# Side-chain replacements in a minibinder against a response regulator

The surface covered by the binder comprised a hydrophobic stretch of helix bordered by acidic residues, together with neighbouring loops and the start of another helix. The target was a response regulator, and the binder a 67-residue miniprotein with two helices. All structures and binding outcomes here were computed, and none was measured in an assay.

Target sequence: MNHATAHARILLVEDNDAIRLMTTDILSDEGYTVVAAEDAEVALQQLQNLPVFDLLLSDICLPGMNGRDLADNARVLYPSLPIVFMTGFAGAASARKDFLASGMRLLTKPFTLRDLLDTVRTSL

Starting binder: MRSSSDIDQIFQLLLQLAARAAEKMRRLSREDPGNPSRRRYILREYWRRFRRIYEAFMEQLERSRSQ

Here is the predicted structure of the unmutated complex.
Amino acid sequence: MNHATAHARILLVEDNDAIRLMTTDILSDEGYTVVAAEDAEVALQQLQNLPVFDLLLSDICLPGMNGRDLADNARVLYPSLPIVFMTGFAGAASARKDFLASGMRLLTKPFTLRDLLDTVRTSL
Amino acid sequence: MRSSSDIDQIFQLLLQLAARAAEKMRRLSREDPGNPSRRRYILREYWRRFRRIYEAFMEQLERSRSQ
Repeated sequence: MNHATAHARILLVEDNDAIRLMTTDILSDEGYTVVAAEDAEVALQQLQNLPVFDLLLSDICLPGMNGRDLADNARVLYPSLPIVFMTGFAGAASARKDFLASGMRLLTKPFTLRDLLDTVRTSL
Repeated sequence: MRSSSDIDQIFQLLLQLAARAAEKMRRLSREDPGNPSRRRYILREYWRRFRRIYEAFMEQLERSRSQ
């Protein structure tokens, strides 16, 4: 009925183990279903699985394929998939030039718990 | 580990988790003063999360040293 429709599925892509664990815990406490991936290759595999994701939450700087390339590949599969990038200050400046359109948003590290939760909520 | 921004992010989240646990403790002290079990649960959960984060961070540092 009611709580089942409230569970958005989030693909979290973050190579830092501590940040990945904390972000997963925080989002799970809020009721989201979180699938975590440590790199873009694992994330691309997860994007093939059902049920589909409601949000891609990804670090821009990942080993191998960067988060921008990951997002482009995800949008080939799911053209309307909302995307939130997590990035450090230097990466944020570069990303703003490239990501101001089309349902992509930035979270600049370090972000607060409130910033994370508000951004995720408003992107869904 | 990519940089000081990841370190800053870890500590920012730890501070926020601590603040959130403290607020829950204060709220329970006001609303349910006769039930310490809920307050004990909040404290145990906070330390469990802190320990997981600490262990993940230490493992990351050890991997960096082995290179």

Each round made replacements in the best binder so far, called the parent.

## Round 1: D6T, Q9I and Q16T

Three polar residues of binder helix 1 were replaced. D6 had touched target I19 and formed a salt bridge with K109, while lying near acidic E14 and D59. Q9 had rested against target I19, K109, P110 and F111, hydrogen-bonding to the F111 backbone, and Q16 against target T112 and L113.

The variant was predicted to be a weaker binder than the parent and was dropped. It could not be placed reliably on the target. Loss of polar anchors may have contributed, but no single replacement could be blamed.

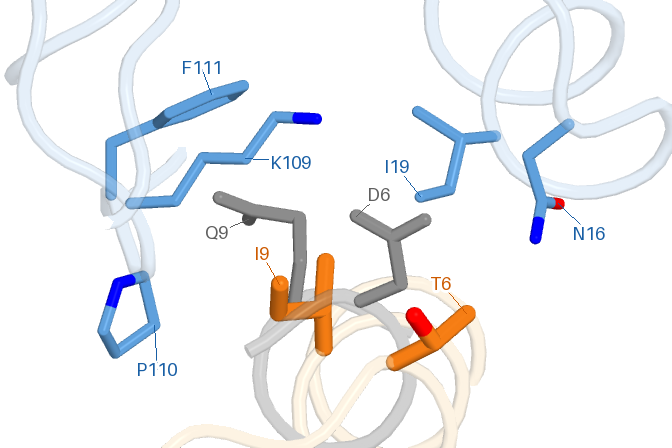
Q9I and D6T near target N16, I19, K109, P110 and F111, with old side chains gray, new ones orange and target residues blue. Here and below, any dashes link polar atoms that lie close in one sampled model; some don't hold up in repeat predictions, and the text doesn't count them.

## Round 2: A56V and L61R

In helix 2, A56 had touched target D17 and A18, whereas L61 had no persistent contact.

The pair yielded a binder predicted to grip more firmly, and it became the parent. V56 touched target D17, and R61 remained free. Binder R52 exchanged its salt bridge to target D25 for packing against L21, Q60 hydrogen-bonded to the target D15 backbone, and D6 reached target N16. The bulkier valine may have adjusted how the helix sat, although its effect was not isolated.

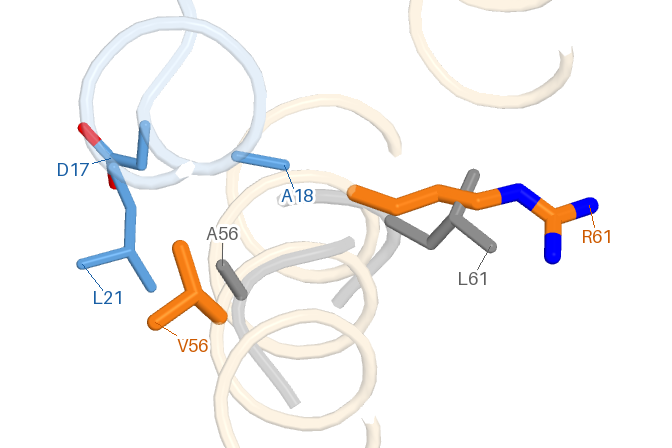
A56V and L61R, shown with target D17, A18 and L21.

## Round 3: R2T and L13Y

Binder loop residue R2 had formed salt bridges with target D15 and D59 and had also engaged C61. L13, in helix 1, had lain against target M22.

Computed binding was about level with the parent, which was retained. T2 hydrogen-bonded to target N16. Y13 touched target M22, I26, F111 and L113 and hydrogen-bonded to T23, but binder I10 and L17 lost hydrophobic contacts. Gains and losses plausibly cancelled.

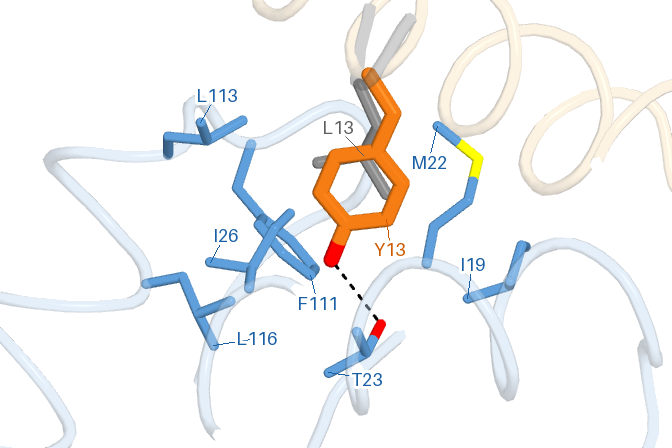
L13Y among target I19, M22, T23, I26, F111, L113 and L116.

## Round 4: I53M

I53, in helix 2, had packed against target M22.

In the methionine variant, the predicted interaction was greatly weakened, and the parent stood. No dependable bound arrangement emerged. The longer side chain may have lacked room among this parent's other interface residues.

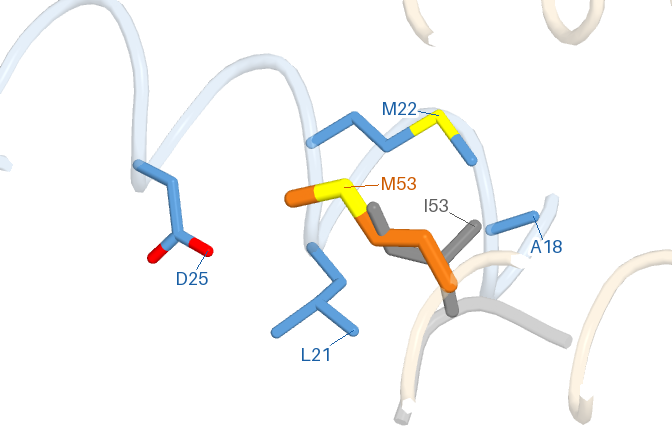
I53M beside target A18, L21, M22 and D25.

## Round 5: Q9F

Phenylalanine replaced the helix 1 glutamine that had touched target I19 and the K109–F111 loop and hydrogen-bonded to the F111 backbone.

The variant was modelled as a much weaker binder and was discarded. F9 kept the same neighbours but could not form the hydrogen bond. Binder Q16 gained contacts with target T112 and L113, while R2 lost its salt bridge to target D15 and D6 left target N16. In this parent, the ring's packing apparently did not repay the lost polar contacts.

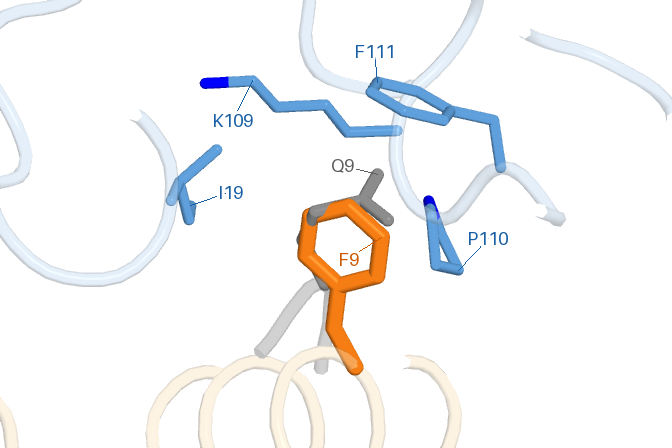
Q9F with target I19, K109, P110 and F111.

## Round 6: D8Y and L13F

Two aromatic residues entered helix 1, where D8 had touched target P110 and L13 had touched target M22.

The resulting binder was expected to hold far less firmly and was not kept. Its position on the target was uncertain. Tyrosine had been accommodated at position 13 in round 3, so ring size there seemed an incomplete explanation; D8Y or the combination may have been responsible.

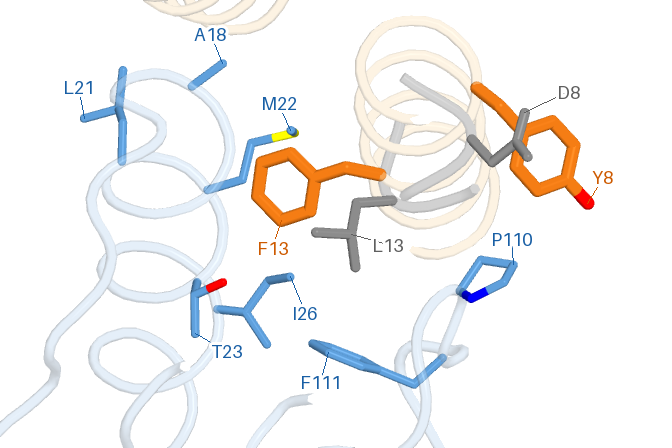
L13F and D8Y, superimposed on the parent's pose, with target residues including M22, I26, P110 and F111.

## Round 7: I10L and R52Y

I10, in helix 1, had contacted target A18, I19 and M22. R52, in helix 2, had leaned on target L21.

Predicted binding fell, leaving the parent unchanged. L10 reached only target A18, while Y52 still met L21. Binder L17 lost target I26, and R49 switched its salt bridge from target D29 to D25. Poorer hydrophobic packing was a likely cause, though either replacement could have produced it.

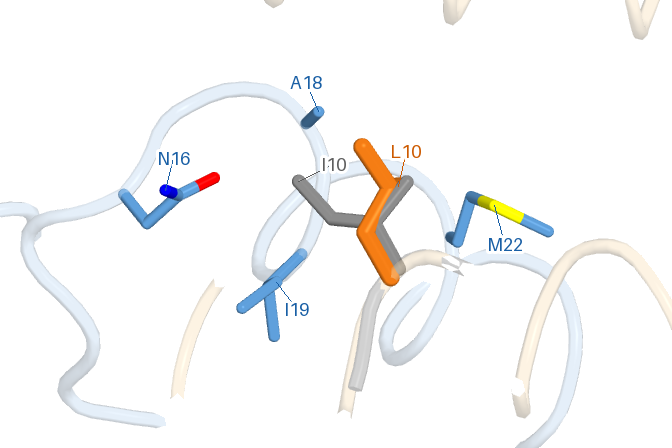
I10L near target N16, A18, I19 and M22.

## Round 8: I10A, N35D and I53M

Binder I10 and I53 had both touched target M22, from different helices, with I10 also covering target A18 and I19. N35, in a binder loop, had no lasting contact.

The modelled interaction was strengthened, and all three replacements were carried forward. A10 only grazed the target, while M53 spread across target L21, M22 and D25. Binder Q16 gained a hydrogen bond to the target L113 backbone and Y46 one to target D29, although some packing on target K109, P110 and T112 was lost.

I53M alone had fared badly on the same parent, so its companions mattered. Shrinking position 10 plausibly let the binder settle in a way that accommodated methionine, but a contribution from N35D was not excluded.

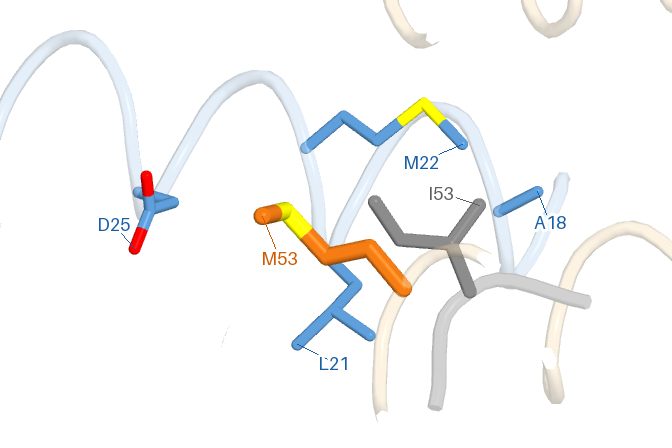
I53M with target A18, L21, M22 and D25.

## Round 9: L13A

This replacement shortened the helix 1 leucine that had rested on target M22.

The variant was the weaker binder in the prediction and was set aside. A13 made no consistent contact, and the binder adopted a different pose. Hydrophobic bulk at this position probably helped seat the helix.

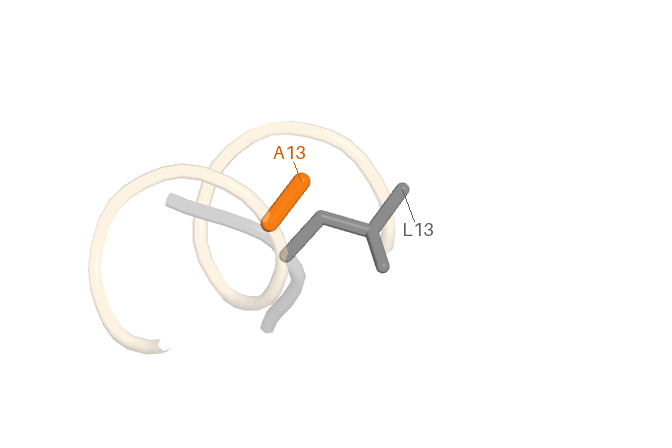
L13A, with the parent overlaid on the new pose and no target residue near enough to draw.

## Round 10: Q16Y and L17R

In helix 1, Q16 had touched target T112 and L113 and hydrogen-bonded to the latter's backbone. Binder L17 had covered target M22 and I26.

These replacements gave a far looser predicted grip and were rejected. No trustworthy pose was obtained. Arginine would have put a charge against a hydrophobic patch, and tyrosine may have broken the backbone hydrogen bond; either could explain the result.

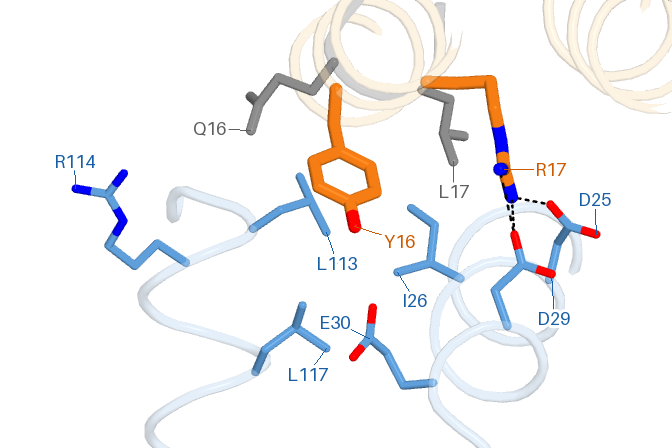
Q16Y and L17R with target D25, I26, D29, E30, L113, R114 and L117.

## Round 11: L17I

Binder L17, lying against target M22 and I26, was exchanged for its isomer.

Computed binding rose, and the variant became the parent. I17 kept both partners. Binder A10 now packed against target M22 and L13 reached target F111, while Y46 lost target D29. Binder D6 also no longer lay near the like charge of target D59. Branching closer to the backbone seemingly improved the fit of helix 1 while preserving hydrophobicity.

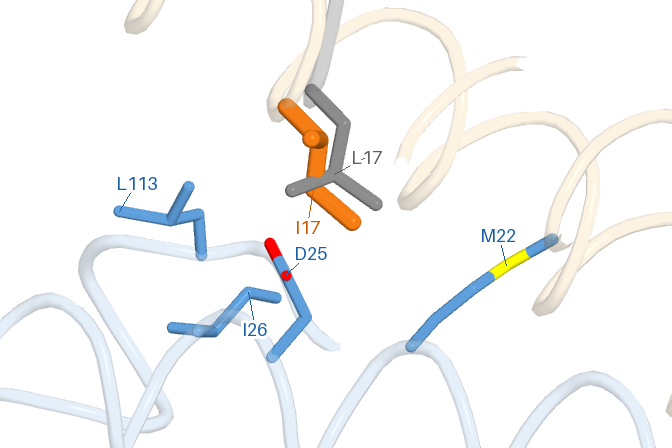
L17I beside target M22, D25, I26 and L113.

## Round 12: A10K and R49E

A10, in helix 1, had touched target M22. R49, in helix 2, had formed salt bridges with target D25 and D29.

The predicted interaction was severely weakened, and neither replacement was kept. The pose changed, and neither new residue held a stable contact. Glutamate was probably repelled by the acidic pair, and lysine was probably too long and polar for its site, but the effects were not separated.

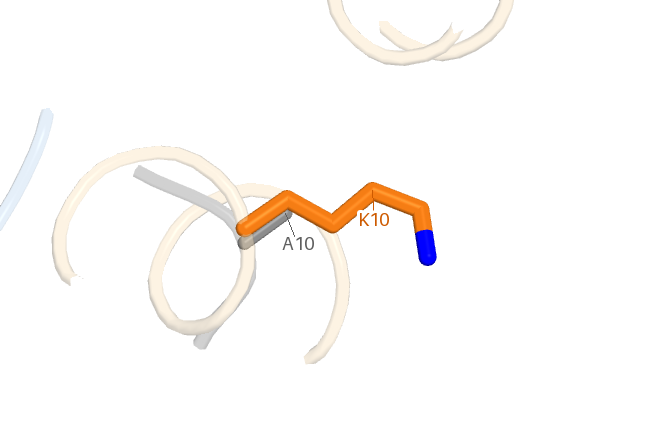
A10K, with the parent overlaid on the new pose and no target residue within drawing range.

## Round 13: Q9F and Y41R

In this parent, Q9 had touched target I19, P110 and F111 and retained its hydrogen bond to the F111 backbone. Y41, in helix 2, had no regular target partner.

The variant was predicted to be the stronger binder and became the parent. F9 packed against target I19, K109, P110 and F111, while R41 stayed unengaged. Binder D6 lost its salt bridge to target K109, and binder R20 its packing on target D29.

The ring had the same partners as in round 5, so its contacts did not explain the reversal. The intervening replacements may have positioned it better, or R41 may have added long-range attraction to the acidic target.

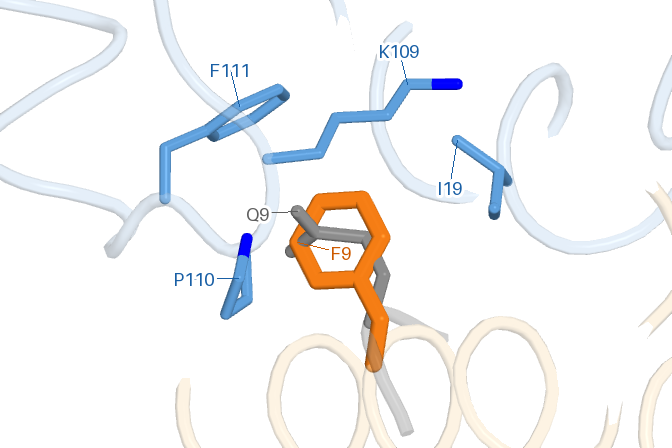
Q9F against target I19, K109, P110 and F111.

## Round 14: R2K

Lysine replaced binder loop residue R2, which by now had no sustained contact with the target.

The resulting binder was expected to grip about as firmly, and the parent was retained. K2 also found no steady partner, consistent with a charge-preserving change outside the interface.

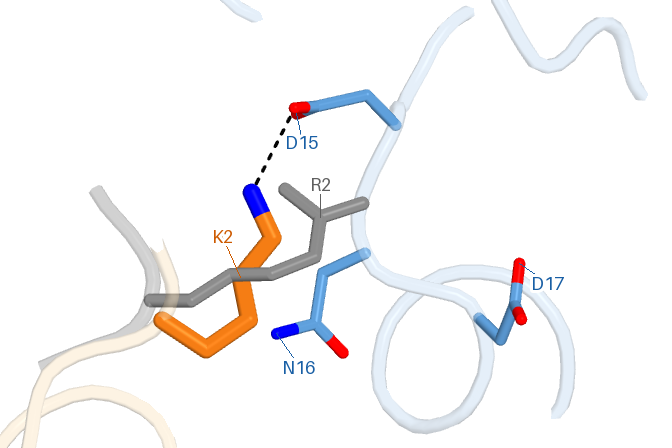
R2K near target D15, N16 and D17.

## Round 15: S37G

S37, in binder helix 2, had made no persistent target contact.

Predicted binding was essentially flat, and serine was kept. G37 likewise stayed off the target, and any added flexibility appeared to matter little.

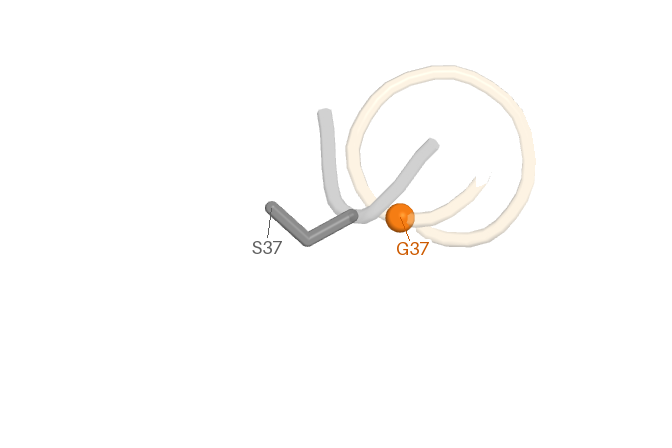
S37G, with no target residue close enough to show.

## Round 16: L13M, R49H and M53W

L13, in helix 1, had touched target M22 and F111. In helix 2, R49 had paired with target D25 and D29, and M53 had covered target L21, M22 and D25.

The computed interaction was greatly weakened, and the parent stood. The variant could not be positioned with confidence. Histidine, shorter and mostly uncharged, probably could not maintain the salt bridges, and tryptophan may have crowded the interface, but individual effects remained unresolved.

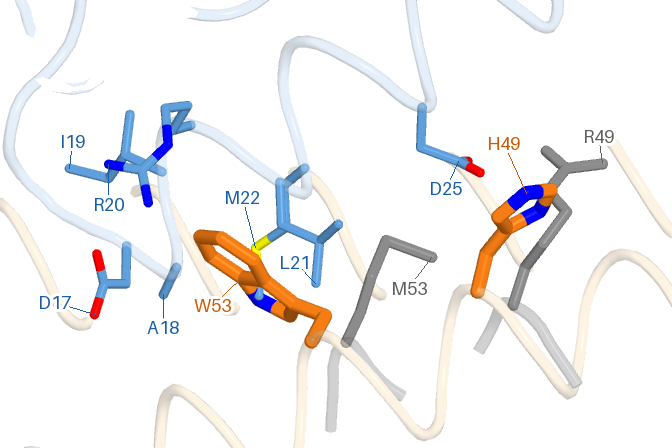
M53W and R49H, superimposed on the parent's pose, with target residues including A18, L21, M22 and D25.

## The resulting design and the target's preferences

The best design came from round 13 and carried Q9F, A10 in place of I10, L17I, N35D, Y41R, I53M, A56V and L61R. It was predicted to bind far better than the starting binder, with a confidently modelled interface.

Final binder: MRSSSDIDFAFQLLLQIAARAAEKMRRLSREDPGDPSRRRRILREYWRRFRRMYEVFMEQRERSRSQ

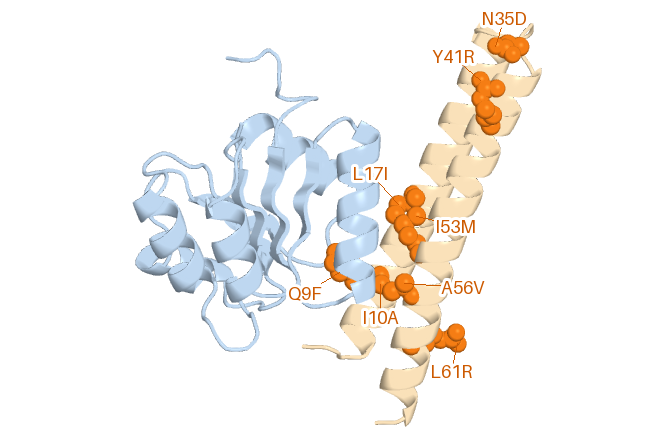
The final complex, with the target pale blue, the binder pale orange and side chains that differ from the start as orange spheres.

The predictions favored a closely fitted hydrophobic cluster around target M22, formed by binder A10, L13, L14, I17 and M53. Position 13 needed more bulk than alanine, isoleucine surpassed leucine at 17, and methionine at 53 succeeded only in designs with alanine at 10. Binder V56 extended the packing to target D17, A18 and L21. Binder F9 covered target I19 and the K109–F111 loop, but was favored only in the later background, alongside Y41R.

Around this core, the predictions favored positive side chains facing the acidic rim: binder R20, K24 and R49 together paired with target D25, D29 and E30. Glutamines supplied hydrogen bonds, from binder Q16 to the target L113 backbone and from Q60 to target N16 and the A18 backbone.

The changes to avoid, inferred from combined replacements, were charges at binder positions 10 and 17, loss of the positive charge at 49, and large aromatic rings at 8, 16 and 53.